# Substitutions in a minibinder against magnesium-dependent phosphatase-1

The target is magnesium-dependent phosphatase-1 from the Mucorales fungi, and the sequence used here may be a single domain of the protein.

Target sequence: MTTSLLKKIPSKLPKMIVFDLDYTLWPEWIDCTGGPPYVYDEASNAVINPLGESLGFFEHTATIIALVKAFPDIQIGIASRTHTPEWAKSAIKLLRIPDLDNSTLIENVDYLEIYPGSKLKHFKSLSQKSGISCSEMLFFDDESRNREVCKLGVHFIHVNTKTGITPFQFENALHAFASNSGTTQTKMDKFFIAASKSKTQIKK

Starting minibinder, 83 residues: MKLTREELSELAVQRLAAIYGKLAQAMGAEGPPDEAALDERSREIAELRAIVESGDFPPEQRRNHRGALRALEKQVARLRAAR

In silico complex, binder last:
Amino acid sequence: MTTSLLKKIPSKLPKMIVFDLDYTLWPEWIDCTGGPPYVYDEASNAVINPLGESLGFFEHTATIIALVKAFPDIQIGIASRTHTPEWAKSAIKLLRIPDLDNSTLIENVDYLEIYPGSKLKHFKSLSQKSGISCSEMLFFDDESRNREVCKLGVHFIHVNTKTGITPFQFENALHAFASNSGTTQTKMDKFFIAASKSKTQIKK
Amino acid sequence: MKLTREELSELAVQRLAAIYGKLAQAMGAEGPPDEAALDERSREIAELRAIVESGDFPPEQRRNHRGALRALEKQVARLRAAR
């Protein structure tokens, strides 16, 4: 009777959800911090660098990771263009997901792509290593310049740098993925190409 | 009557997603949800936890479902405290 309440979410889910790090999972550019060695602070779930600077998740990051892990057919990727890849790896080896038996973030990630440069390379590598098409990937990132990955078919979700990913945005992103993976994906591709070529804005 | 592992997995995912969607909407709404709505979320979580603990899930999947249920319980508690 009430199957219409749940139709969109169960019918089509991404095969991989990919996260940026800086200003997506935590409120900092890690390569602009003091860097490791880190001391882990359990009370705040944060790493403390030698300068006493604290780096921890946005409010909802750990909850969102725990919820994604409940979807057995969704893999988790990281795509970061930080200039300090080893600092980022050090942080995610320490930061915890309390609801997943206090496991580390890195333990819950299936694929890591952390190095400078265009994320086109990151996503080609994610697709090659996982065997998952970019068109089956949902990507959260705070920087509009990384929207270029849409050329590979990736579904891009812009993240507000003041909040990170919120529960409401995450729910909406799953619904948008389901809607855009059907017949509307072709229309979106044609619209995107037309807009980029002619600068024909519907509104100034 | 008895669900296969695949059917049980799909049921758990569907129920988790439904509970999460209702809580996510409540967190985005003006004002907190009423106590009856929060009580219903708590009942839904408790019922699903019983299924997760007794059902034939692969061990890693059961662990992940437990984690998601803990996260949802915390969200209900947060909303209840904000009333």

The site on the target combines helices and loops. One helical stretch includes His60, Thr63, Leu67, Lys69 and Ala70, and another runs from Pro167 to Asn172. Loops supply Ile9, Glu59, Phe71, Pro72 and the segment from Pro98 to Asp101. The binder faces this surface with its first and third helices.

All structures and outcomes described here are computed predictions, and none has been checked by experiment. Each round makes one or two substitutions in the working design, the best variant so far, and is judged against it.

## Round 1

In the binder, Val13 on the first helix rests against the target's Phe71 and Pro72, and Gln61 on the third also meets Pro72. What follows from changing valine 13 to phenylalanine and glutamine 61 to isoleucine?

The pair is predicted to be very harmful, and the starting design stays. No reliable placement on the target emerges for the variant. A phenyl ring may be too large for the space valine fills, but the two substitutions are not tested separately.

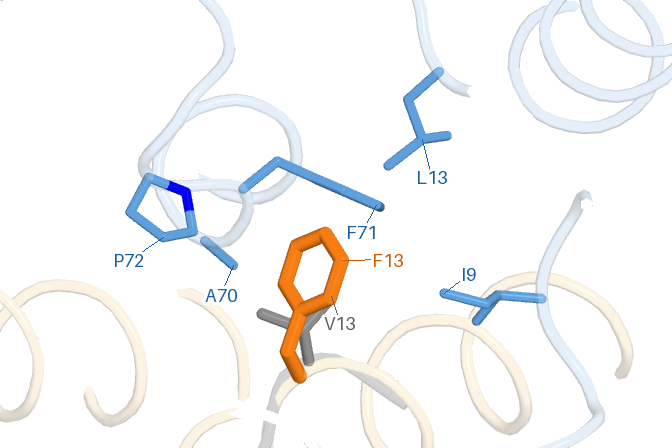
Valine 13 to phenylalanine near the target's Ile9, Phe71 and Pro72, with the old side chain in gray, the new one in orange and target residues in blue. These views use one predicted model apiece and draw its polar contacts as dashes; the text counts only contacts that most of the models share.

## Round 2

Gln75, on the binder's third helix, only grazes the target's His60 and Thr63. How does glutamine 75 to methionine fare?

This substitution is predicted to strengthen binding greatly, and it enters the working design. Met75 lies against the target's Thr63 and Pro167, spanning both helical stretches of the site. Its flexible, nonpolar side chain probably fills a space that a polar amide uses poorly.

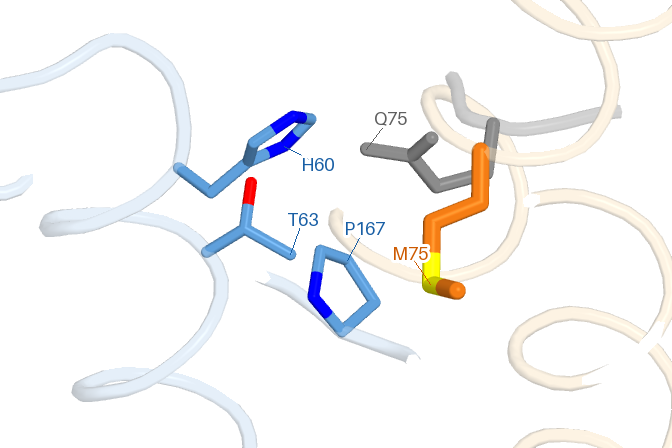
Glutamine 75 to methionine, with the target's His60, Thr63 and Pro167.

## Round 3

The binder's Ala24, on the first helix, sits against the target's Pro167 and Glu171. What is the effect of alanine 24 to leucine?

The predicted effect is negative, so alanine stays. Leu24 keeps both partners and adds the target's Phe168, but the binder's Met27 loses Pro167, and its Met75 loses both Thr63 and Pro167. The larger side chain seems to act as a wedge, gaining a local contact at the cost of packing nearby.

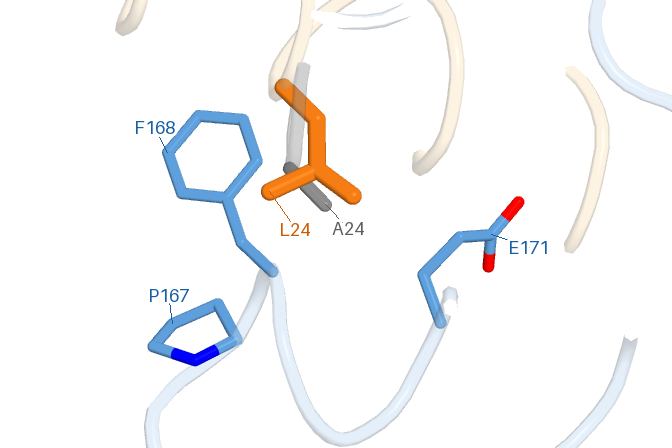
Alanine 24 to leucine beside the target's Pro167, Phe168 and Glu171.

## Round 4

Gln25 on the binder's first helix touches the target's Phe168. Arg63 on the third forms a salt bridge with the target's Asp101 and hydrogen bonds to Ser103 and the Leu100 backbone. What happens with glutamine 25 to isoleucine plus arginine 63 to tyrosine?

The variant is a poorer predicted binder and is set aside. Ile25 hardly reaches Phe168. Tyr63 keeps the backbone bond and leans on Leu100 and Asp101, but the salt bridge and the Ser103 bond are gone. Losing the charge is a plausible cause, though position 25 may contribute.

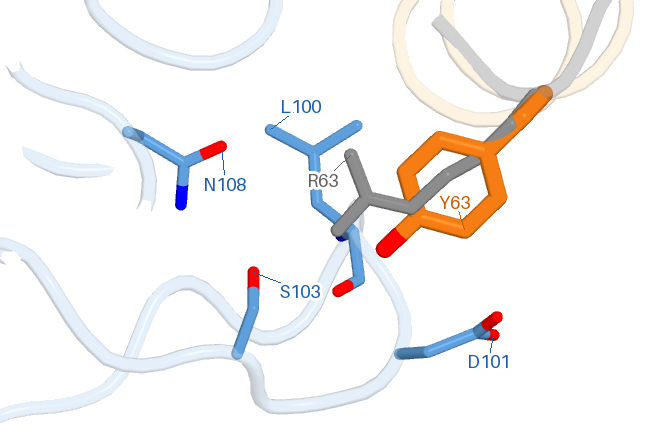
Arginine 63 to tyrosine, with the target's Leu100, Asp101 and Ser103.

## Round 5

The binder's Arg63 thus retains its links to the target's Leu100, Asp101 and Ser103. What does arginine 63 to isoleucine do by itself?

It is predicted to impair binding, and arginine is kept. Ile63 makes only a glancing contact with Asp101. A short hydrocarbon side chain offers neither charge nor hydrogen bonds, and together with the previous round this suggests that the acidic loop prefers a long, positive partner.

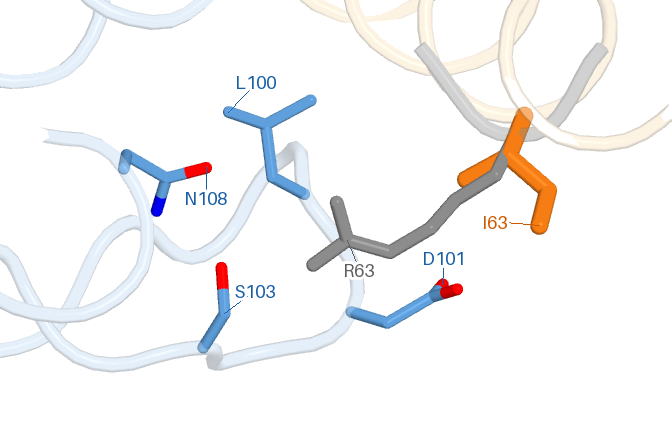
Arginine 63 to isoleucine near the target's Leu100, Asp101 and Ser103.

## Round 6

Further along the binder's third helix, Lys74 lies against the target's Asp99 and forms a salt bridge with it. How does the design respond to lysine 74 to leucine?

Binding is predicted to weaken sharply, so lysine remains. Leu74 has no contact with Asp99 and merely brushes the target's Thr63. The likely explanation is that a charge pair is given up with almost no nonpolar packing in return.

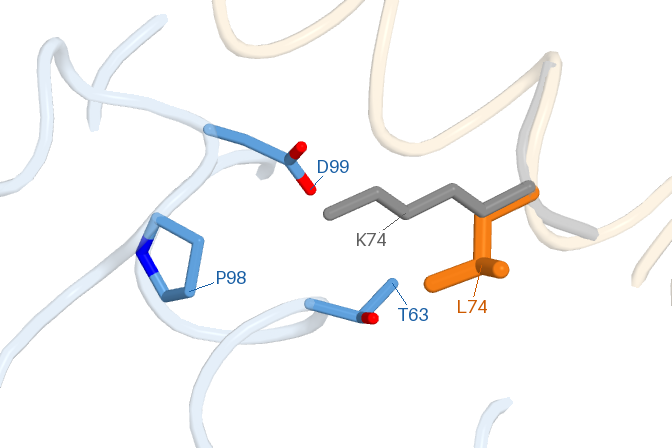
Lysine 74 to leucine, with the target's Thr63, Pro98 and Asp99.

## Round 7

Lys22 on the binder's first helix has no lasting contact with the target. Asn64 on the third touches the target's Lys69 and hydrogen bonds to its backbone. What comes of lysine 22 to tyrosine together with asparagine 64 to tyrosine?

The combination is predicted to be harmful and is dropped. The binder adopts a different pose, in which Tyr64 meets the target's Trp29, Asp31 and Cys32 and hydrogen bonds to Asp31 and His83. These contacts belong to another arrangement, so they do not add to the original interface. Either tyrosine could contribute to the move.

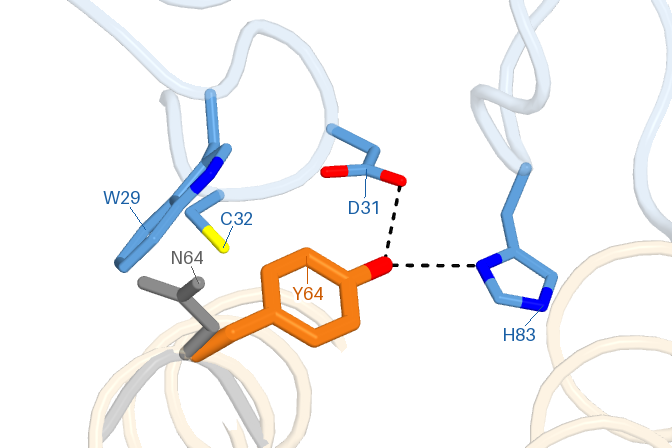
Asparagine 64 to tyrosine, with the old binder laid onto the variant's pose near the target's Trp29, Asp31, Cys32 and His83.

## Round 8

Two binder alanines lightly touch the target: Ala17 on the first helix at Ile9 and Phe71, and Ala68 on the third at Ala66, Leu67 and Ala70. What is the result of alanine 17 to glutamine and alanine 68 to tyrosine?

The predicted effect is strongly negative, and both alanines stay. The variant cannot be positioned on the target with confidence. Light contact need not mean spare room, and these small residues may let the helices approach closely, although the share of each is unknown.

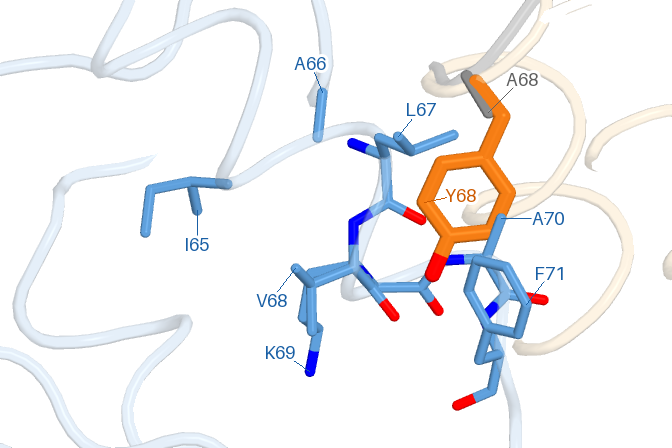
Alanine 68 to tyrosine, with the variant laid onto the earlier pose beside the target's Ala66, Leu67 and Ala70.

## Round 9

On the binder's first helix, Ala24 contacts the target's Pro167 and Glu171, while Gly28, one turn along, just reaches Phe168. How do alanine 24 to phenylalanine and glycine 28 to tryptophan fare together?

They make a far poorer predicted binder, and neither is kept. The bound arrangement becomes too uncertain to assign contacts. Crowding by the large rings would agree with the result for leucine at position 24, but the tryptophan could matter as much.

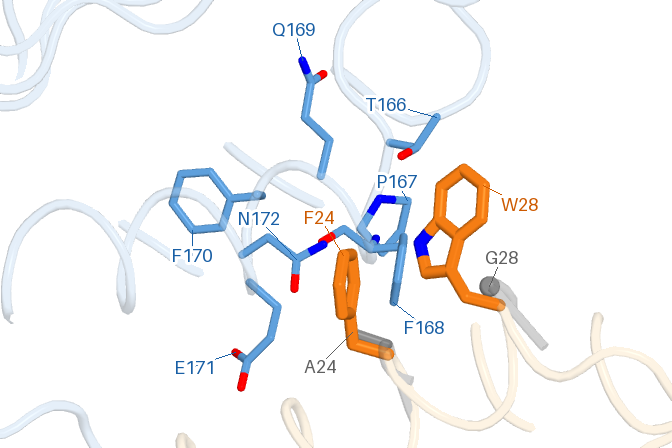
Alanine 24 to phenylalanine and glycine 28 to tryptophan, overlaid on the earlier pose with the target's Pro167, Phe168 and Glu171.

## Round 10

Tyr20, on the binder's first helix, nestles among the target's Leu67, Pro167, Phe170 and Glu171 and hydrogen bonds to the Pro167 backbone. What follows from tyrosine 20 to arginine?

The substitution is predicted to impair binding severely and is discarded. No dependable pose is found. Although arginine could in principle pair with Glu171, the surroundings are largely nonpolar and probably suit an aromatic ring much better than a charge.

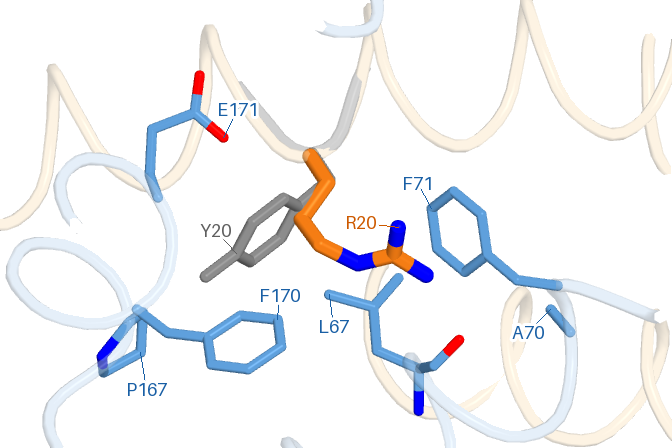
Tyrosine 20 to arginine, overlaid on the earlier pose among the target's Leu67, Pro167, Phe170 and Glu171.

## Round 11

The binder's Asn64 still touches the target's Lys69 and bonds to its backbone. What does asparagine 64 to isoleucine do?

It is predicted to be very harmful, leaving the working design unchanged. Ile64 rests on the target's Lys69 and Ala70 without the hydrogen bond, and the binder's Arg63 gains packing against Asp101. These contacts alone do not explain so large a drop. One possibility is that isoleucine, which branches next to the backbone, fits this helical position badly.

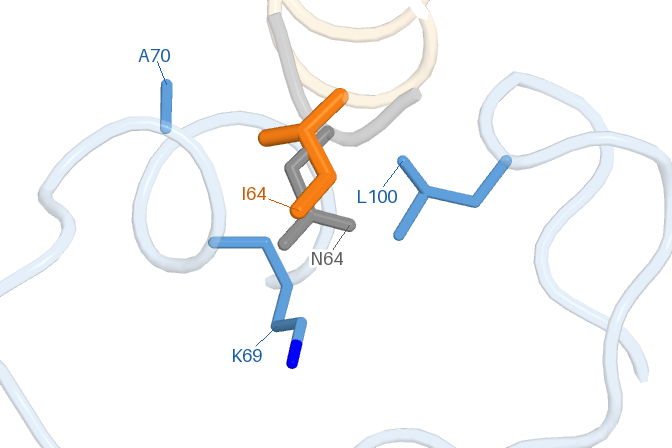
Asparagine 64 to isoleucine, with the target's Lys69, Ala70 and Leu100.

## Round 12

Arg78, on the binder's third helix, lies against the target's Glu59 in a salt bridge and hydrogen bonds to His60. What is the effect of arginine 78 to glutamate?

The charge reversal is predicted to improve binding and is carried forward. Glu78 hydrogen bonds to His60 and also packs against it, but sits near the like charge of Glu59. A closer fit to the histidine may outweigh the repulsion, though the contacts do not fully account for the gain.

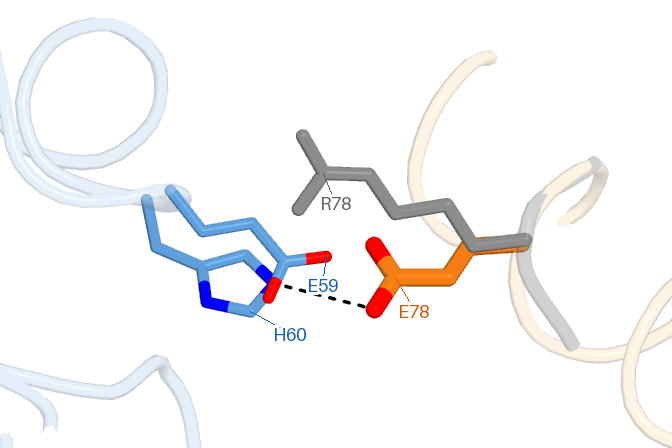
Arginine 78 to glutamate beside the target's Glu59 and His60.

## Round 13

The binder's Tyr20 and Asn64 each hydrogen bond to the target's backbone, at Pro167 and Lys69 respectively, and pack there too. What happens with tyrosine 20 to phenylalanine and asparagine 64 to leucine?

Together they are predicted to be helpful, and both join the working design. The two hydrogen bonds disappear, but Phe20 still contacts the target's Leu67, Pro167, Phe170 and Glu171, and Leu64 stays on Lys69. The binder's Arg63 shifts its packing from Leu100 to Asp101 and loses its bond to Ser103.

Neither substitution can be credited alone, but well-fitted nonpolar side chains appear able to make up for both backbone bonds. That points to shape as the likelier trouble with isoleucine at position 64, since leucine branches further out.

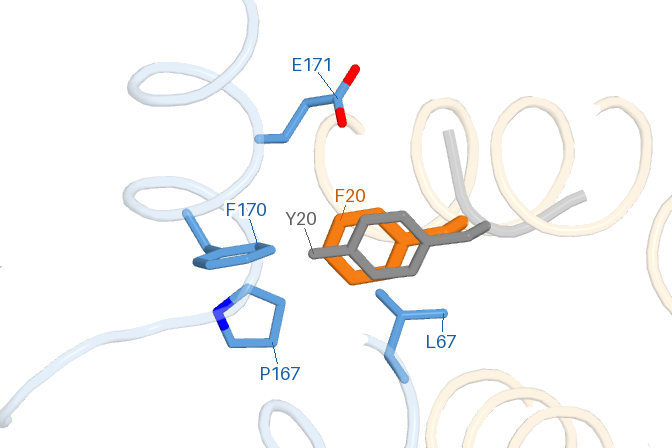
Tyrosine 20 to phenylalanine among the target's Leu67, Pro167, Phe170 and Glu171.

## Round 14

In the working design, Ala24 meets the target's Pro167 and Glu171, and Leu64 meets Lys69. How does it respond to alanine 24 to isoleucine with leucine 64 to tyrosine?

This pair is predicted to weaken binding greatly and is not retained. Ile24 adds the target's Phe168, Tyr64 stays on Lys69, and the binder's Gln61 picks up Pro72. However, the binder's Ala17 loses Phe71, and its Gln25 loses both Phe168 and a hydrogen bond to Asn172. Bulk at position 24 may again displace neighbors, though the tyrosine's part cannot be separated.

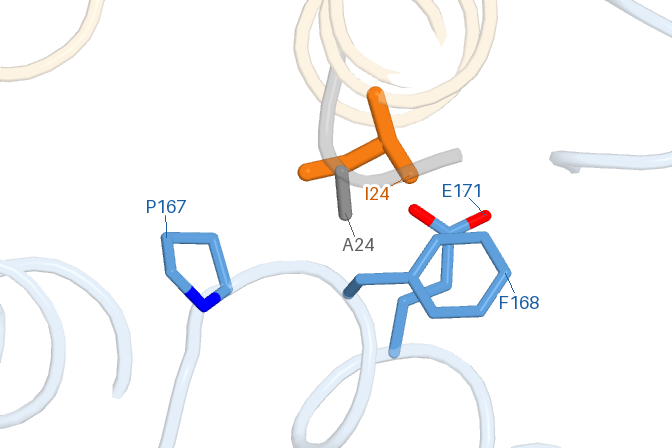
Alanine 24 to isoleucine, with the target's Pro167, Phe168 and Glu171.

## Round 15

Glu10, on the binder's first helix, makes no consistent contact with the target. What comes of glutamate 10 to arginine?

The substitution is predicted to be harmless but brings no clear gain, so glutamate stays. Arg10 only skims the target's Leu6. The position probably lies too far toward the edge of the interface for its charge to matter.

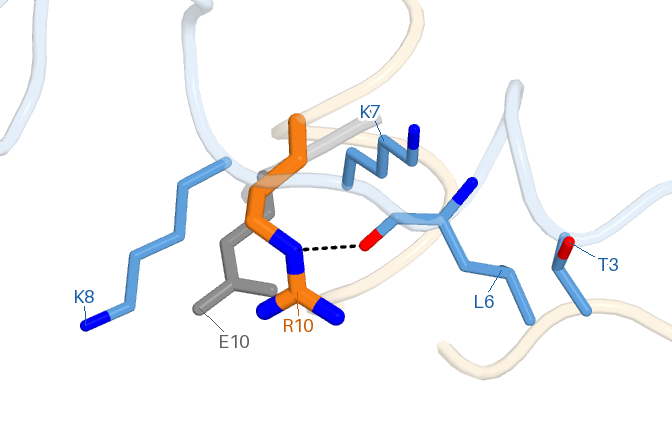
Glutamate 10 to arginine near the target's Thr3, Leu6, Lys7 and Lys8.

## The resulting design and what the target favors

The best variant overall is the working design from round 13, a far better predicted binder than the start, with a confidently modelled interface. It carries tyrosine 20 to phenylalanine, asparagine 64 to leucine, glutamine 75 to methionine and arginine 78 to glutamate.

Final sequence: MKLTREELSELAVQRLAAIFGKLAQAMGAEGPPDEAALDERSREIAELRAIVESGDFPPEQRRLHRGALRALEKMVAELRAAR

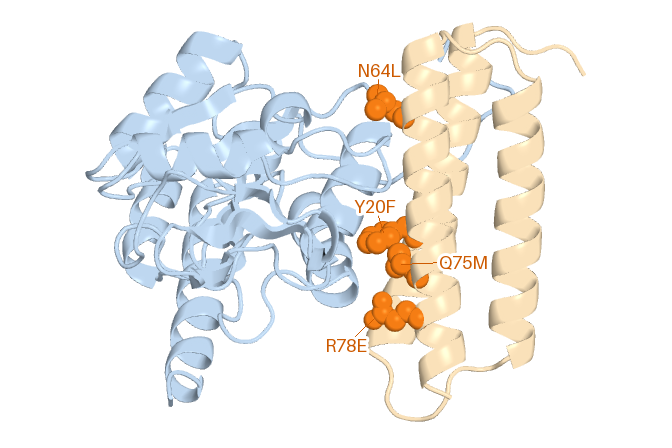
The whole final complex, with the target in pale blue, the binder in pale orange and the side chains that differ from the start as orange spheres.

The predictions favor a nonpolar center, with an aromatic ring at binder position 20 against the target's Leu67, Pro167 and Phe170, and methionine at 75 across Thr63 and Pro167. Around it they favor small side chains, most clearly alanine at 24. Val13, Ala17, Gly28 and Ala68 of the binder may also need to stay small, though that evidence comes only from paired substitutions.

Facing the target's Asp99 and Asp101, the predictions favor positive charges at binder positions 63 and 74, alongside the untested Arg70. Leucine suits position 64, at least when paired with Phe20, and glutamate is preferred to arginine at 78, beside the target's His60.

The changes to avoid, on these predictions, are extra bulk at binder position 24, arginine at 20, isoleucine and possibly tyrosine at 64, and nonpolar replacements for the residues that form salt bridges to the acidic loop.